The target is invasion protein IalB from Roseobacteraceae.

Target sequence: MRWLLQAFVIAALPALSTEAAAQQDQGEAAEVILFKCFFDWRCDPNRKCDHAGLDLRIRHNTDTNKAEFLGDHGSPLDTVGVHIGDRSVSFLSYQISGAVDVTTIALMDGEAIHTSHRIKGITMTPEQYLGECIALPSSE

Starting binder sequence: RKRAPRPKSKTPKGKELDAKLDAVDEIFDPIVEEHAKLAKKVLQAVKEAGKSEREQRKTESRGNMGMVRILNQAFVIKEALREAAQ

Structure prediction before any mutation:
């Protein structure tokens, strides 16, 4: 009994190491990317800019061209439209209320702009956030 | 590298399109693999040169953004093939 269990463990350990290596090869899907974006500046239409603390996380599946904004702990909050440029990618979020947000990421260096179009009462209130994103492999 | 299998059409016209989309994947998959290998080598060289954690993070991010650009171009070509099949 103990001899047979030890033999299984020893044989399984080399095979598990081989299978673990194969499982590690299966661990990340290159087509799913997480953008972590940090916008340090907010500018209004009067060209006044101040410090902002807007953080956004966007999961982009480059195989399906589907994307979603993520909340805390990686939970999906909203599905967004994706527009692919030659050297950029843009993510569009729109609300039933008519509000529209656009996040554009420059893929050469991670510079990013987040623009919000909202109406407060009868006044259009566009805001532009300036910052950068980093691209990470997403956990599957 | 692992790519999730695409659902395959049952119609003859859809099977013809699927073959063209698979051909694009066959062209791009080795390019993606080589980019991933080169990005790893560049990041390792940056680490061995003793660069800061910030520089290592930026190097990794640039590699991942390059990957996004490659994969986006594969997607754009496949969308053009879908449009042409109408």
């Amino acid at each position: 009994m103990r001899w047979l269990l030890q033999a299984f463990v020893i044989a399984a350990l080399p095979a598990l190491s081989t299978e673990a290596a194969a499982q590690q090869d299966q661990g990340e899907a290159a087509e799913v990317i997480l953008f972590k974006c940090f916008f340090d500046w907010r500018c209004d239409p009067n060209r006044k800019c101040d410090h902002a603390g807007l953080d956004l996380r966007i999961r982009h599946n480059t195989d399906t061209n589907k994307a979603e904004f993520l909340g805390d702990h990686g939970s999906p909050l909203d599905t967004v439209g994706v527009h692919i440029g030659d050297r950029s990618v843009s993510f569009l979020s729109y609300q039933i209320s008519g509000a529209v947000d656009v996040t554009t990421i420059a893929l050469m260096d991670g510079e990013a702009i987040h623009t919000s179009h909202r109406i407060k009462g009868i006044t259009m209130t566009p805001e532009q956030y300036l910052g950068e994103c980093i691209a990470l492999p997403s956990s599957e | 590298r692992k790519r999730a299998p695409r659902p395959k059409s049952k119609t003859p016209k859809g099977k013809e399109l699927d073959a063209k989309l698979d051909a694009v994947d066959e062209i791009f998959d080795p390019i993606v693999e080589e980019h991933a290998k080169l990005a790893k080598k560049v990041l390792q060289a940056v680490k061995e040169a003793g660069k800061s954690e910030r520089e290592q993070r930026k190097t990794e991010s640039r590699g991942n953004m390059g990957m996004v650009r490659i994969l986006n171009q594969a997607f754009v070509i496949k969308e053009a093939l879908r449009e042409a099949a109408q």

All structures and outcomes described here come from computational prediction, and none was measured in an experiment.

## Trial 1: R54K and F75A

Together, R54K and F75A in the binder's second helix were predicted to destabilize the complex severely relative to the starting design, the first reference. R54 had no steady partner, whereas F75 had lain against target D63, T64, N65 and I84. The variant could not be placed reliably, and neither substitution could be blamed alone.

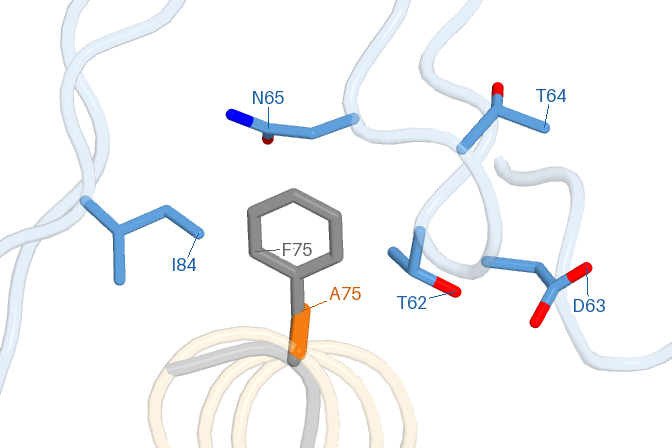
F75A overlaid on the earlier pose near target D63, T64, N65 and I84, with the old side chain gray, the new one orange and target residues blue. Each close-up shows one of several predicted models, with close polar atoms joined by dashes; the text counts only contacts that most of the models share.

## Trial 2: R3I and S61A

The variant carrying R3I and S61A was predicted to bind far more weakly. R3, in the binder's N-terminal loop, had touched target D63, while S61 in helix 2 had met target I134 and hydrogen-bonded to the A135 backbone. Losing that hydroxyl may have mattered, but the substitutions came together and gave no dependable pose.

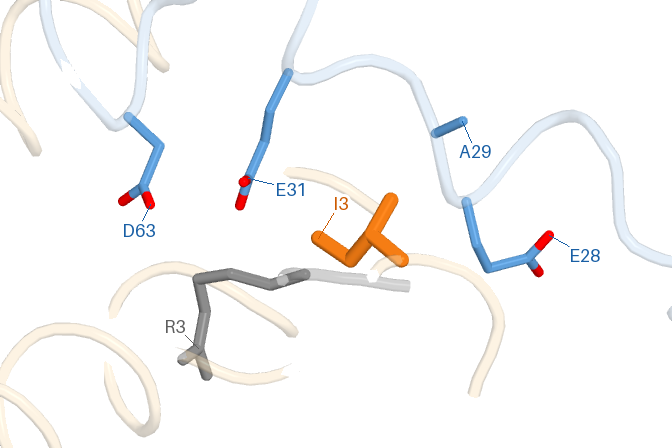
R3I with target E28, A29, E31 and D63.

## Trial 3: M67Q and N72R

Predicted stability hardly changed with M67Q and N72R in helix 2. Q67 hydrogen-bonded to the backbone of target A30, which methionine had only grazed, and R72 added a backbone hydrogen bond to the existing contact with target I84. However, the binder shifted, and its V68 left target I33 and F35, perhaps cancelling the gains. Neither substitution was kept.

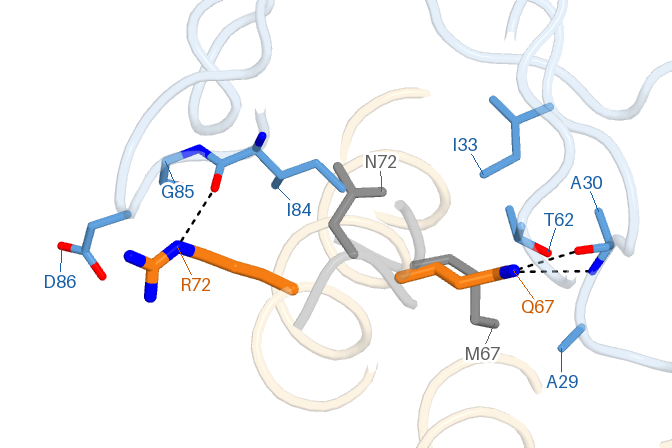
N72R and M67Q near target A29, A30, I84 and D86, with the old binder overlaid on the new pose.

## Trial 4: R3F and M65S

A large predicted destabilization followed R3F and M65S. Binder R3 had rested on target D63, and M65 in helix 2 had nestled among target L107, G110, I134 and A135. Serine seems poorly suited to that nonpolar patch, though this pair gave no reliable pose and could not separate the two effects.

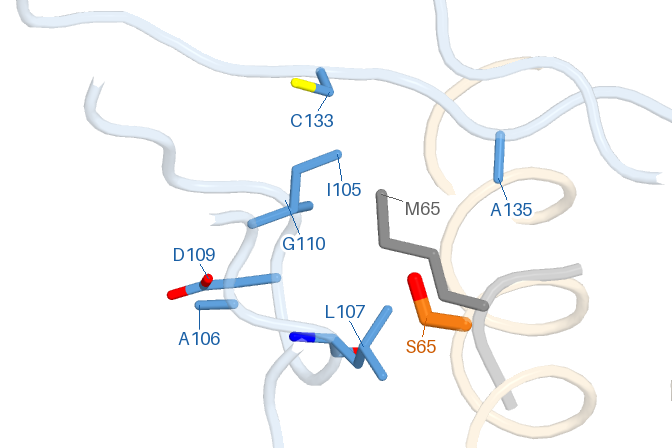
M65S overlaid on the earlier pose near target I105, L107, G110 and A135.

## Trial 5: V68W

With V68W in helix 2, the design was predicted to bind more weakly. Tryptophan kept valine's contacts with target I33, F35 and L107, reached T62, I84 and V89, and hydrogen-bonded to H60. Yet the pose moved, separating binder M65 from target I134 and binder R3 from target D63. The ring probably could not fit without disturbing the surrounding interface.

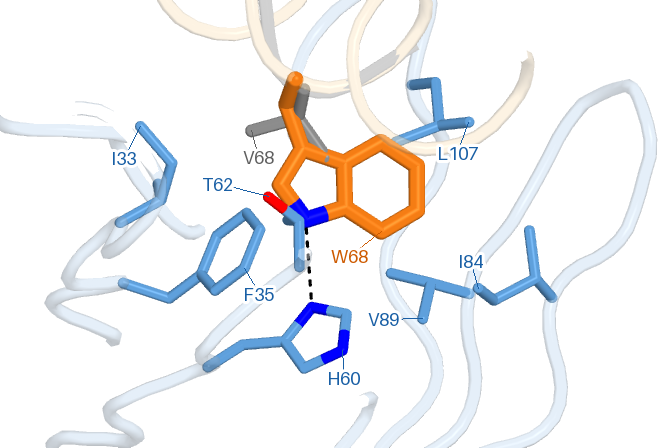
V68W among target I33, F35, H60 and L107, with the old binder overlaid on the new pose.

## Trial 6: M65S

On its own, M65S was predicted to destabilize the complex greatly. No trustworthy pose remained once methionine's packing against target L107, G110, I134 and A135 was removed. This substitution was thus sufficient for a loss like that in trial 4, presumably because a short polar side chain leaves the hydrophobic patch unfilled.

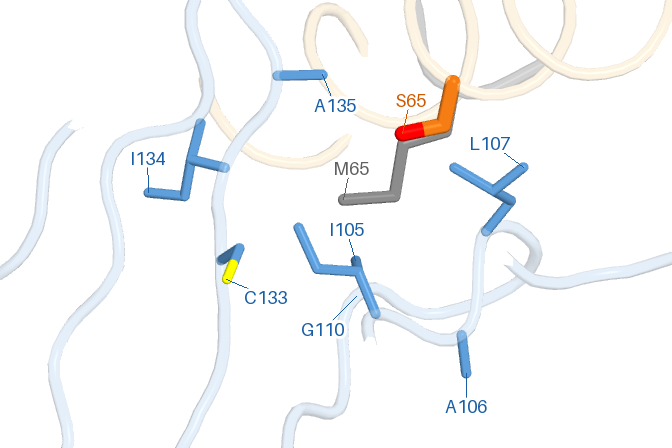
M65S with target L107, G110, I134 and A135.

## Trial 7: S61F

Much weaker binding was predicted for S61F. Serine had sat against target I134 and bonded to the A135 backbone, whereas the variant found no convincing placement. A phenyl ring cannot supply that hydrogen bond and may also be too bulky beside this strand.

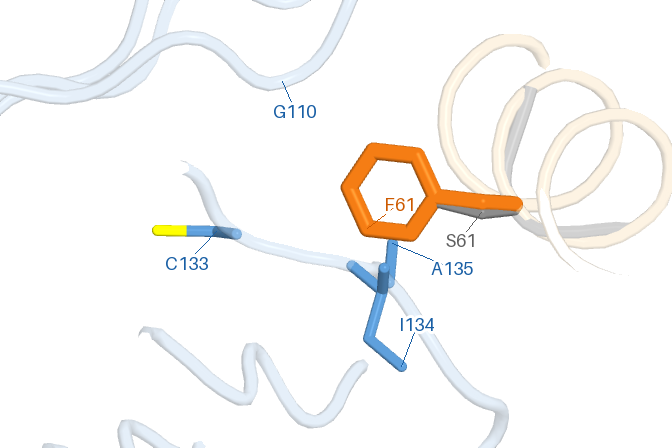
S61F overlaid on the earlier pose beside target C133, I134 and A135.

## Trial 8: N64D

N64D, in helix 2, was predicted to destabilize the complex. Aspartate still touched target A135 but lost asparagine's hydrogen bond to its backbone, and the binder shifted. As the two side chains are similar in size, the likely cause was replacing an amide donor with a negative charge.

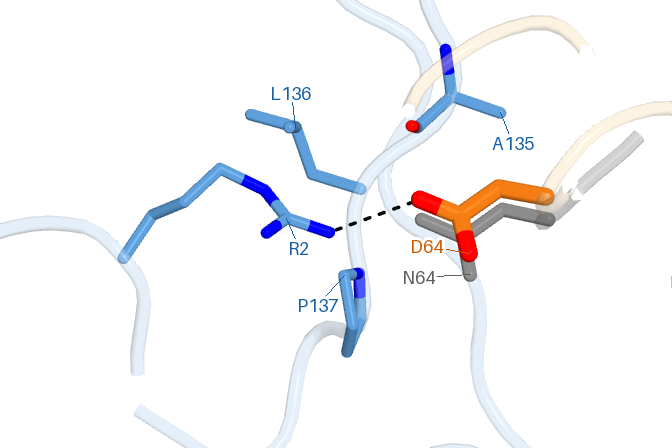
N64D with target A135, L136 and P137.

## Trial 9: Q73R

Q73R, farther along helix 2, was predicted to stabilize the complex. Glutamine had only brushed target D86, but arginine formed a salt bridge with this loop residue, probably helped by its reach as well as its charge. This variant became the reference.

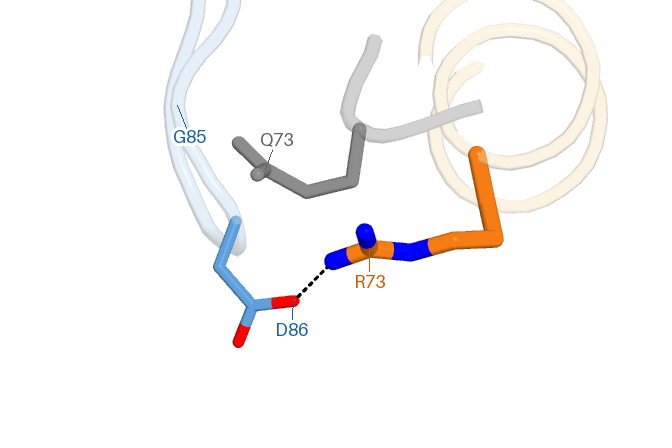
Q73R with target G85 and D86.

## Trial 10: S61N

Adding S61N gave a design predicted to bind more tightly. Asparagine preserved serine's contacts with target I134 and A135 and added a hydrogen bond to the C133 backbone, while binder M65 gained target I105. An amide, able to both donate and accept, appears well matched to this strand's exposed backbone. S61N joined Q73R in the reference.

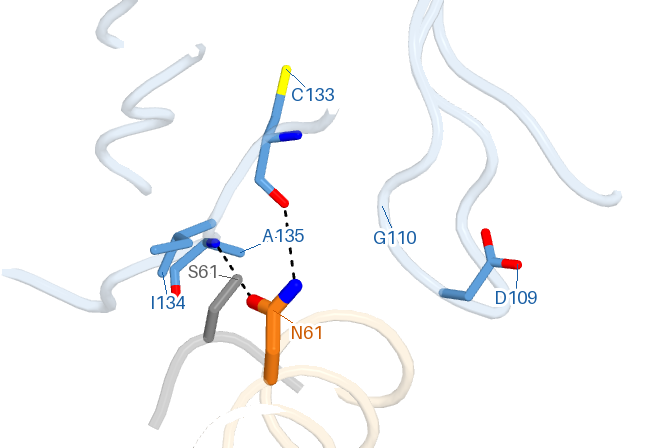
S61N with target C133, I134 and A135.

## Trial 11: N72L

N72L left predicted stability about where it was. Leucine extended the packing from target I84 to T62 and V89, and binder R62 picked up target D109. The extra contacts brought no evident benefit, so the reference kept N72.

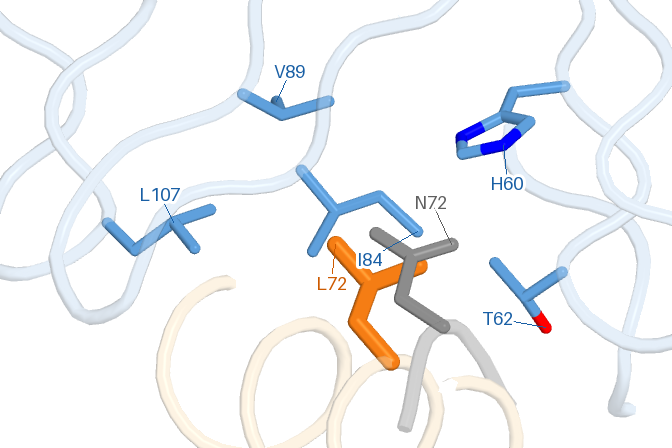
N72L with target T62, I84 and V89.

## Trial 12: A36L and R62P

The combination of A36L in helix 1 and R62P in helix 2 was predicted to bind about as tightly as the reference. Position 36 had no lasting target contact in either form, and position 62 stayed at the fringe near target M108. Binder R1 gained target A30 and P137, while binder V76 lost target I84. The pair was not retained.

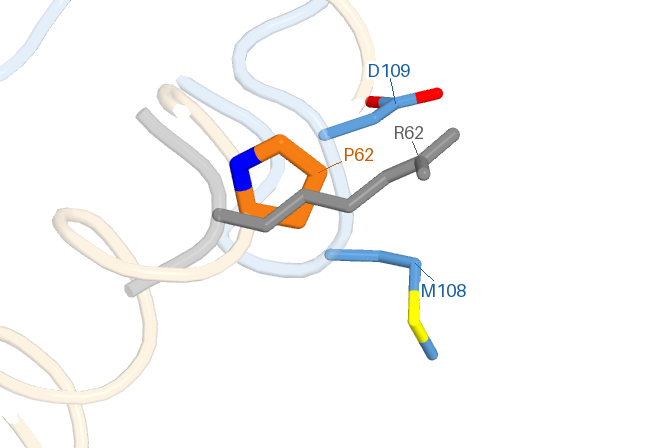
R62P with target M108 and D109.

## Trial 13: M65I

M65I was predicted to destabilize the complex sharply. Isoleucine held on to target L107, G110 and A135 but lost methionine's contacts with F35, I105, C133 and I134. Hydrophobicity alone therefore seems insufficient: a long, flexible chain probably reaches where a β-branched one cannot.

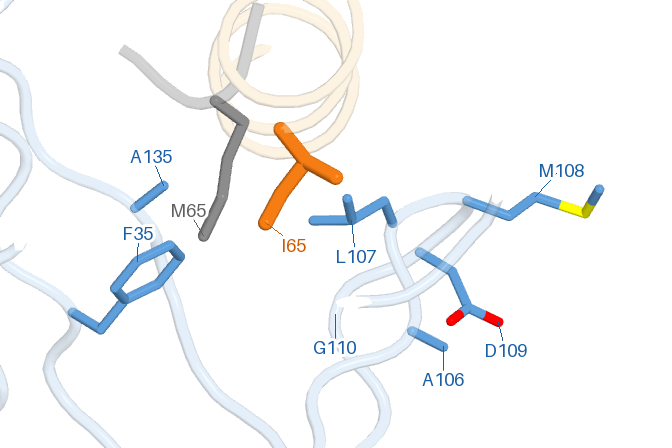
M65I with target F35, L107, G110 and A135.

## Trial 14: K40Q

K40Q in helix 1 made no appreciable difference to predicted binding. Neither lysine nor glutamine engaged the target consistently, and the reference stood.

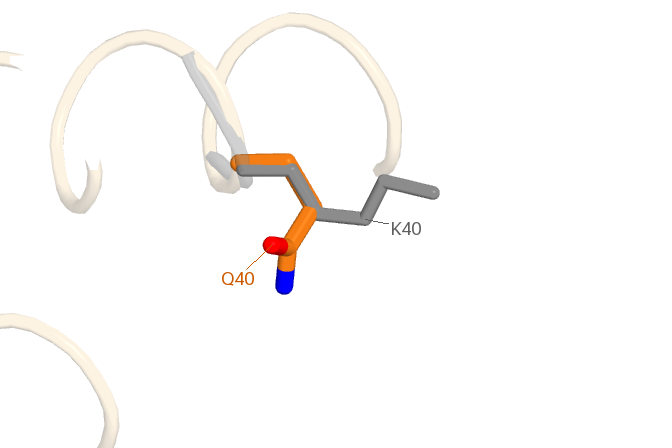
K40Q with the old binder overlaid on the new pose and no target residue near enough to draw.

## Trial 15: L38E and F75A

Together, L38E and F75A were predicted to stabilize the complex. Position 38, in helix 1, had no steady target partner before or after. A75 touched target T62 in place of phenylalanine's D63, T64, N65 and I84. Elsewhere, binder R6 replaced R3 in a salt bridge to target D63, binder K2 formed a backbone hydrogen bond with target A30, and binder M67 met target P137.

These rearrangements may explain the gain, but neither substitution was tested alone. The contrast with trial 1 could reflect either the different accompanying substitution or the presence of N61 and R73 in the binder. Both L38E and F75A entered the reference.

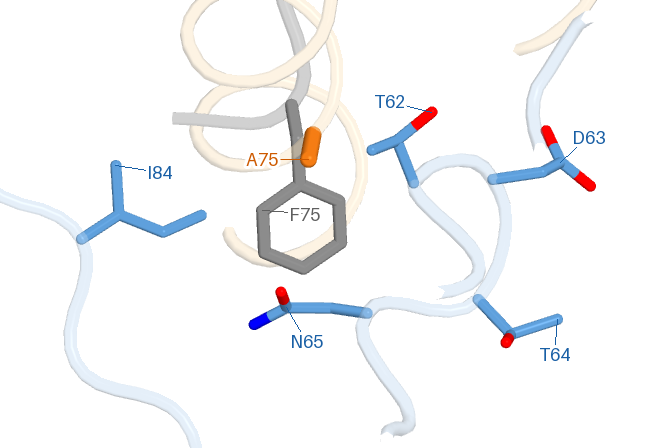
F75A with target T62, D63, T64, N65 and I84.

## Trial 16: E79Y

Predicted stability was essentially unaltered by E79Y, late in helix 2. Tyrosine, like glutamate, merely skimmed target N65, and the backbone bond between binder K2 and target A30 disappeared at no apparent cost. The reference kept E79.

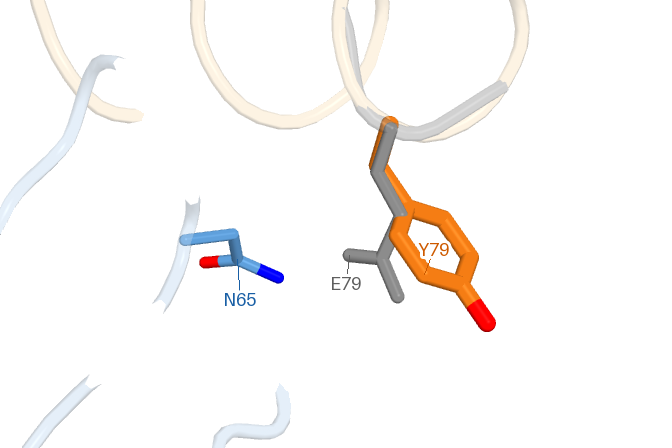
E79Y near target N65, with the old binder overlaid on the new pose.

## Trial 17: L71R

With L71R in helix 2, the design was predicted to bind much as before. Leucine had contacted target I33 and T62; arginine kept T62, met E31 and hydrogen-bonded to the A30 backbone. Binder K78 also lost its packing against target D63. The exchange looked roughly even and was not carried forward.

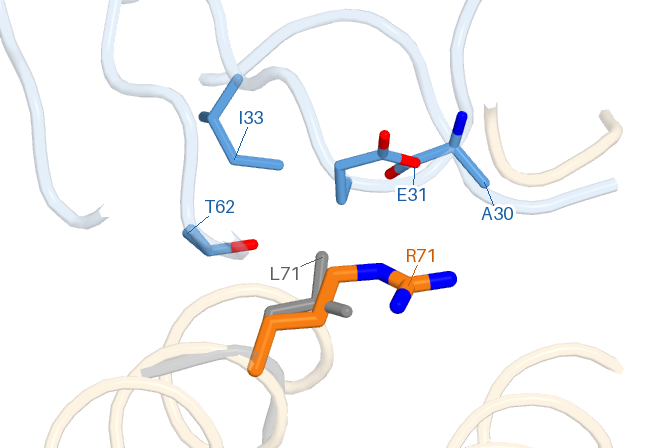
L71R with target A30, E31, I33 and T62.

## Trial 18: N61S

The reversion N61S was predicted to bind far more weakly. Serine retained target I134 and A135 but lost the hydrogen bond to the C133 backbone, and binder N64 and M67 both came away from target P137. This supported the idea that asparagine anchors this part of the helix, and N61 stayed.

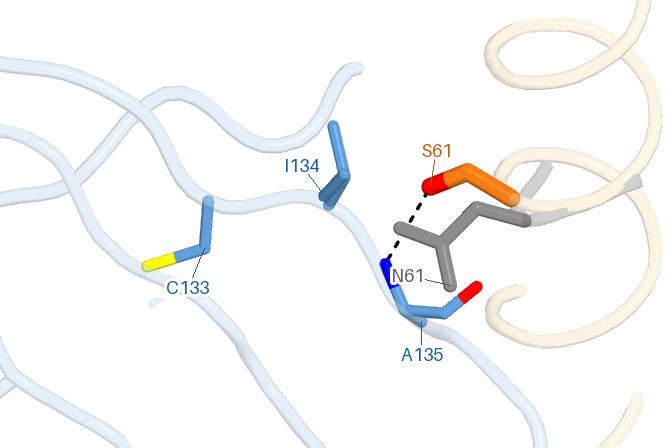
N61S beside target C133, I134 and A135, with the old binder overlaid on the new pose.

## Trial 19: R73L

R73L was predicted neither to stabilize nor to destabilize the complex noticeably, and was not adopted. The salt bridge to target D86 vanished, and leucine found no steady partner. The contacts do not explain why a bridge that accompanied a gain in trial 9 was dispensable here.

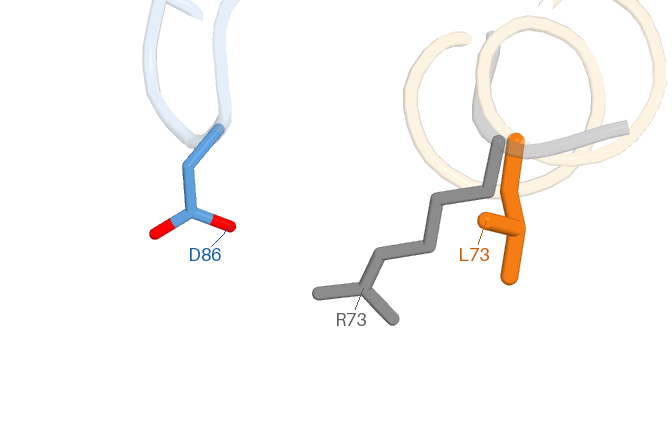
R73L with target D86.

## The final design and what the target favors

The best design was the reference from trial 15, carrying L38E, S61N, Q73R and F75A. It was predicted to bind far more tightly than the start, with a confidently modelled interface.

Final binder sequence: RKRAPRPKSKTPKGKELDAKLDAVDEIFDPIVEEHAKEAKKVLQAVKEAGKSEREQRKTENRGNMGMVRILNRAAVIKEALREAAQ

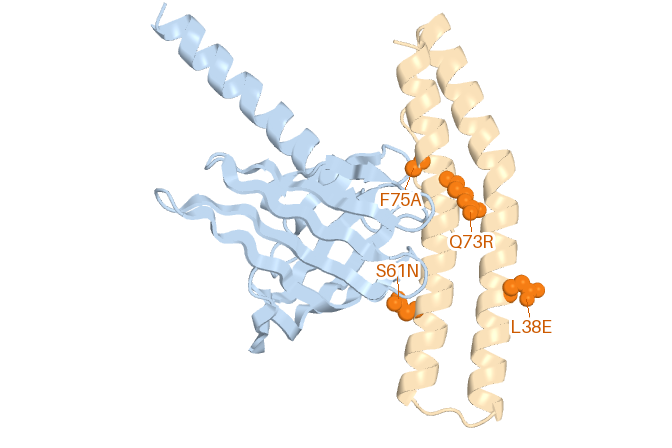
The final complex, with the target pale blue, the binder pale orange and side chains that differ from the start as orange spheres.

The predictions favored an interface carried by binder helix 2. At one end, N61 and N64 offered amides to the target backbone at C133 and A135. In the middle, the long, unbranched binder M65 filled the patch around target F35, I105, L107 and I134, and the compact binder V68 met target I33, F35 and L107.

Around this core, basic side chains faced acidic loops: binder R69 and R73 paired with target D86, and binder R6, K78 and R82 with target D63. Arginine at 73 was favored over glutamine, although leucine later did as well. Binder positions 71 and 72 tolerated both polar and nonpolar residues, and alanine sufficed at 75 in the final background.

The predictions argued against serine or isoleucine at binder position 65, aspartate at 64, a return to serine at 61, and bulky aromatic rings at 61 or 68.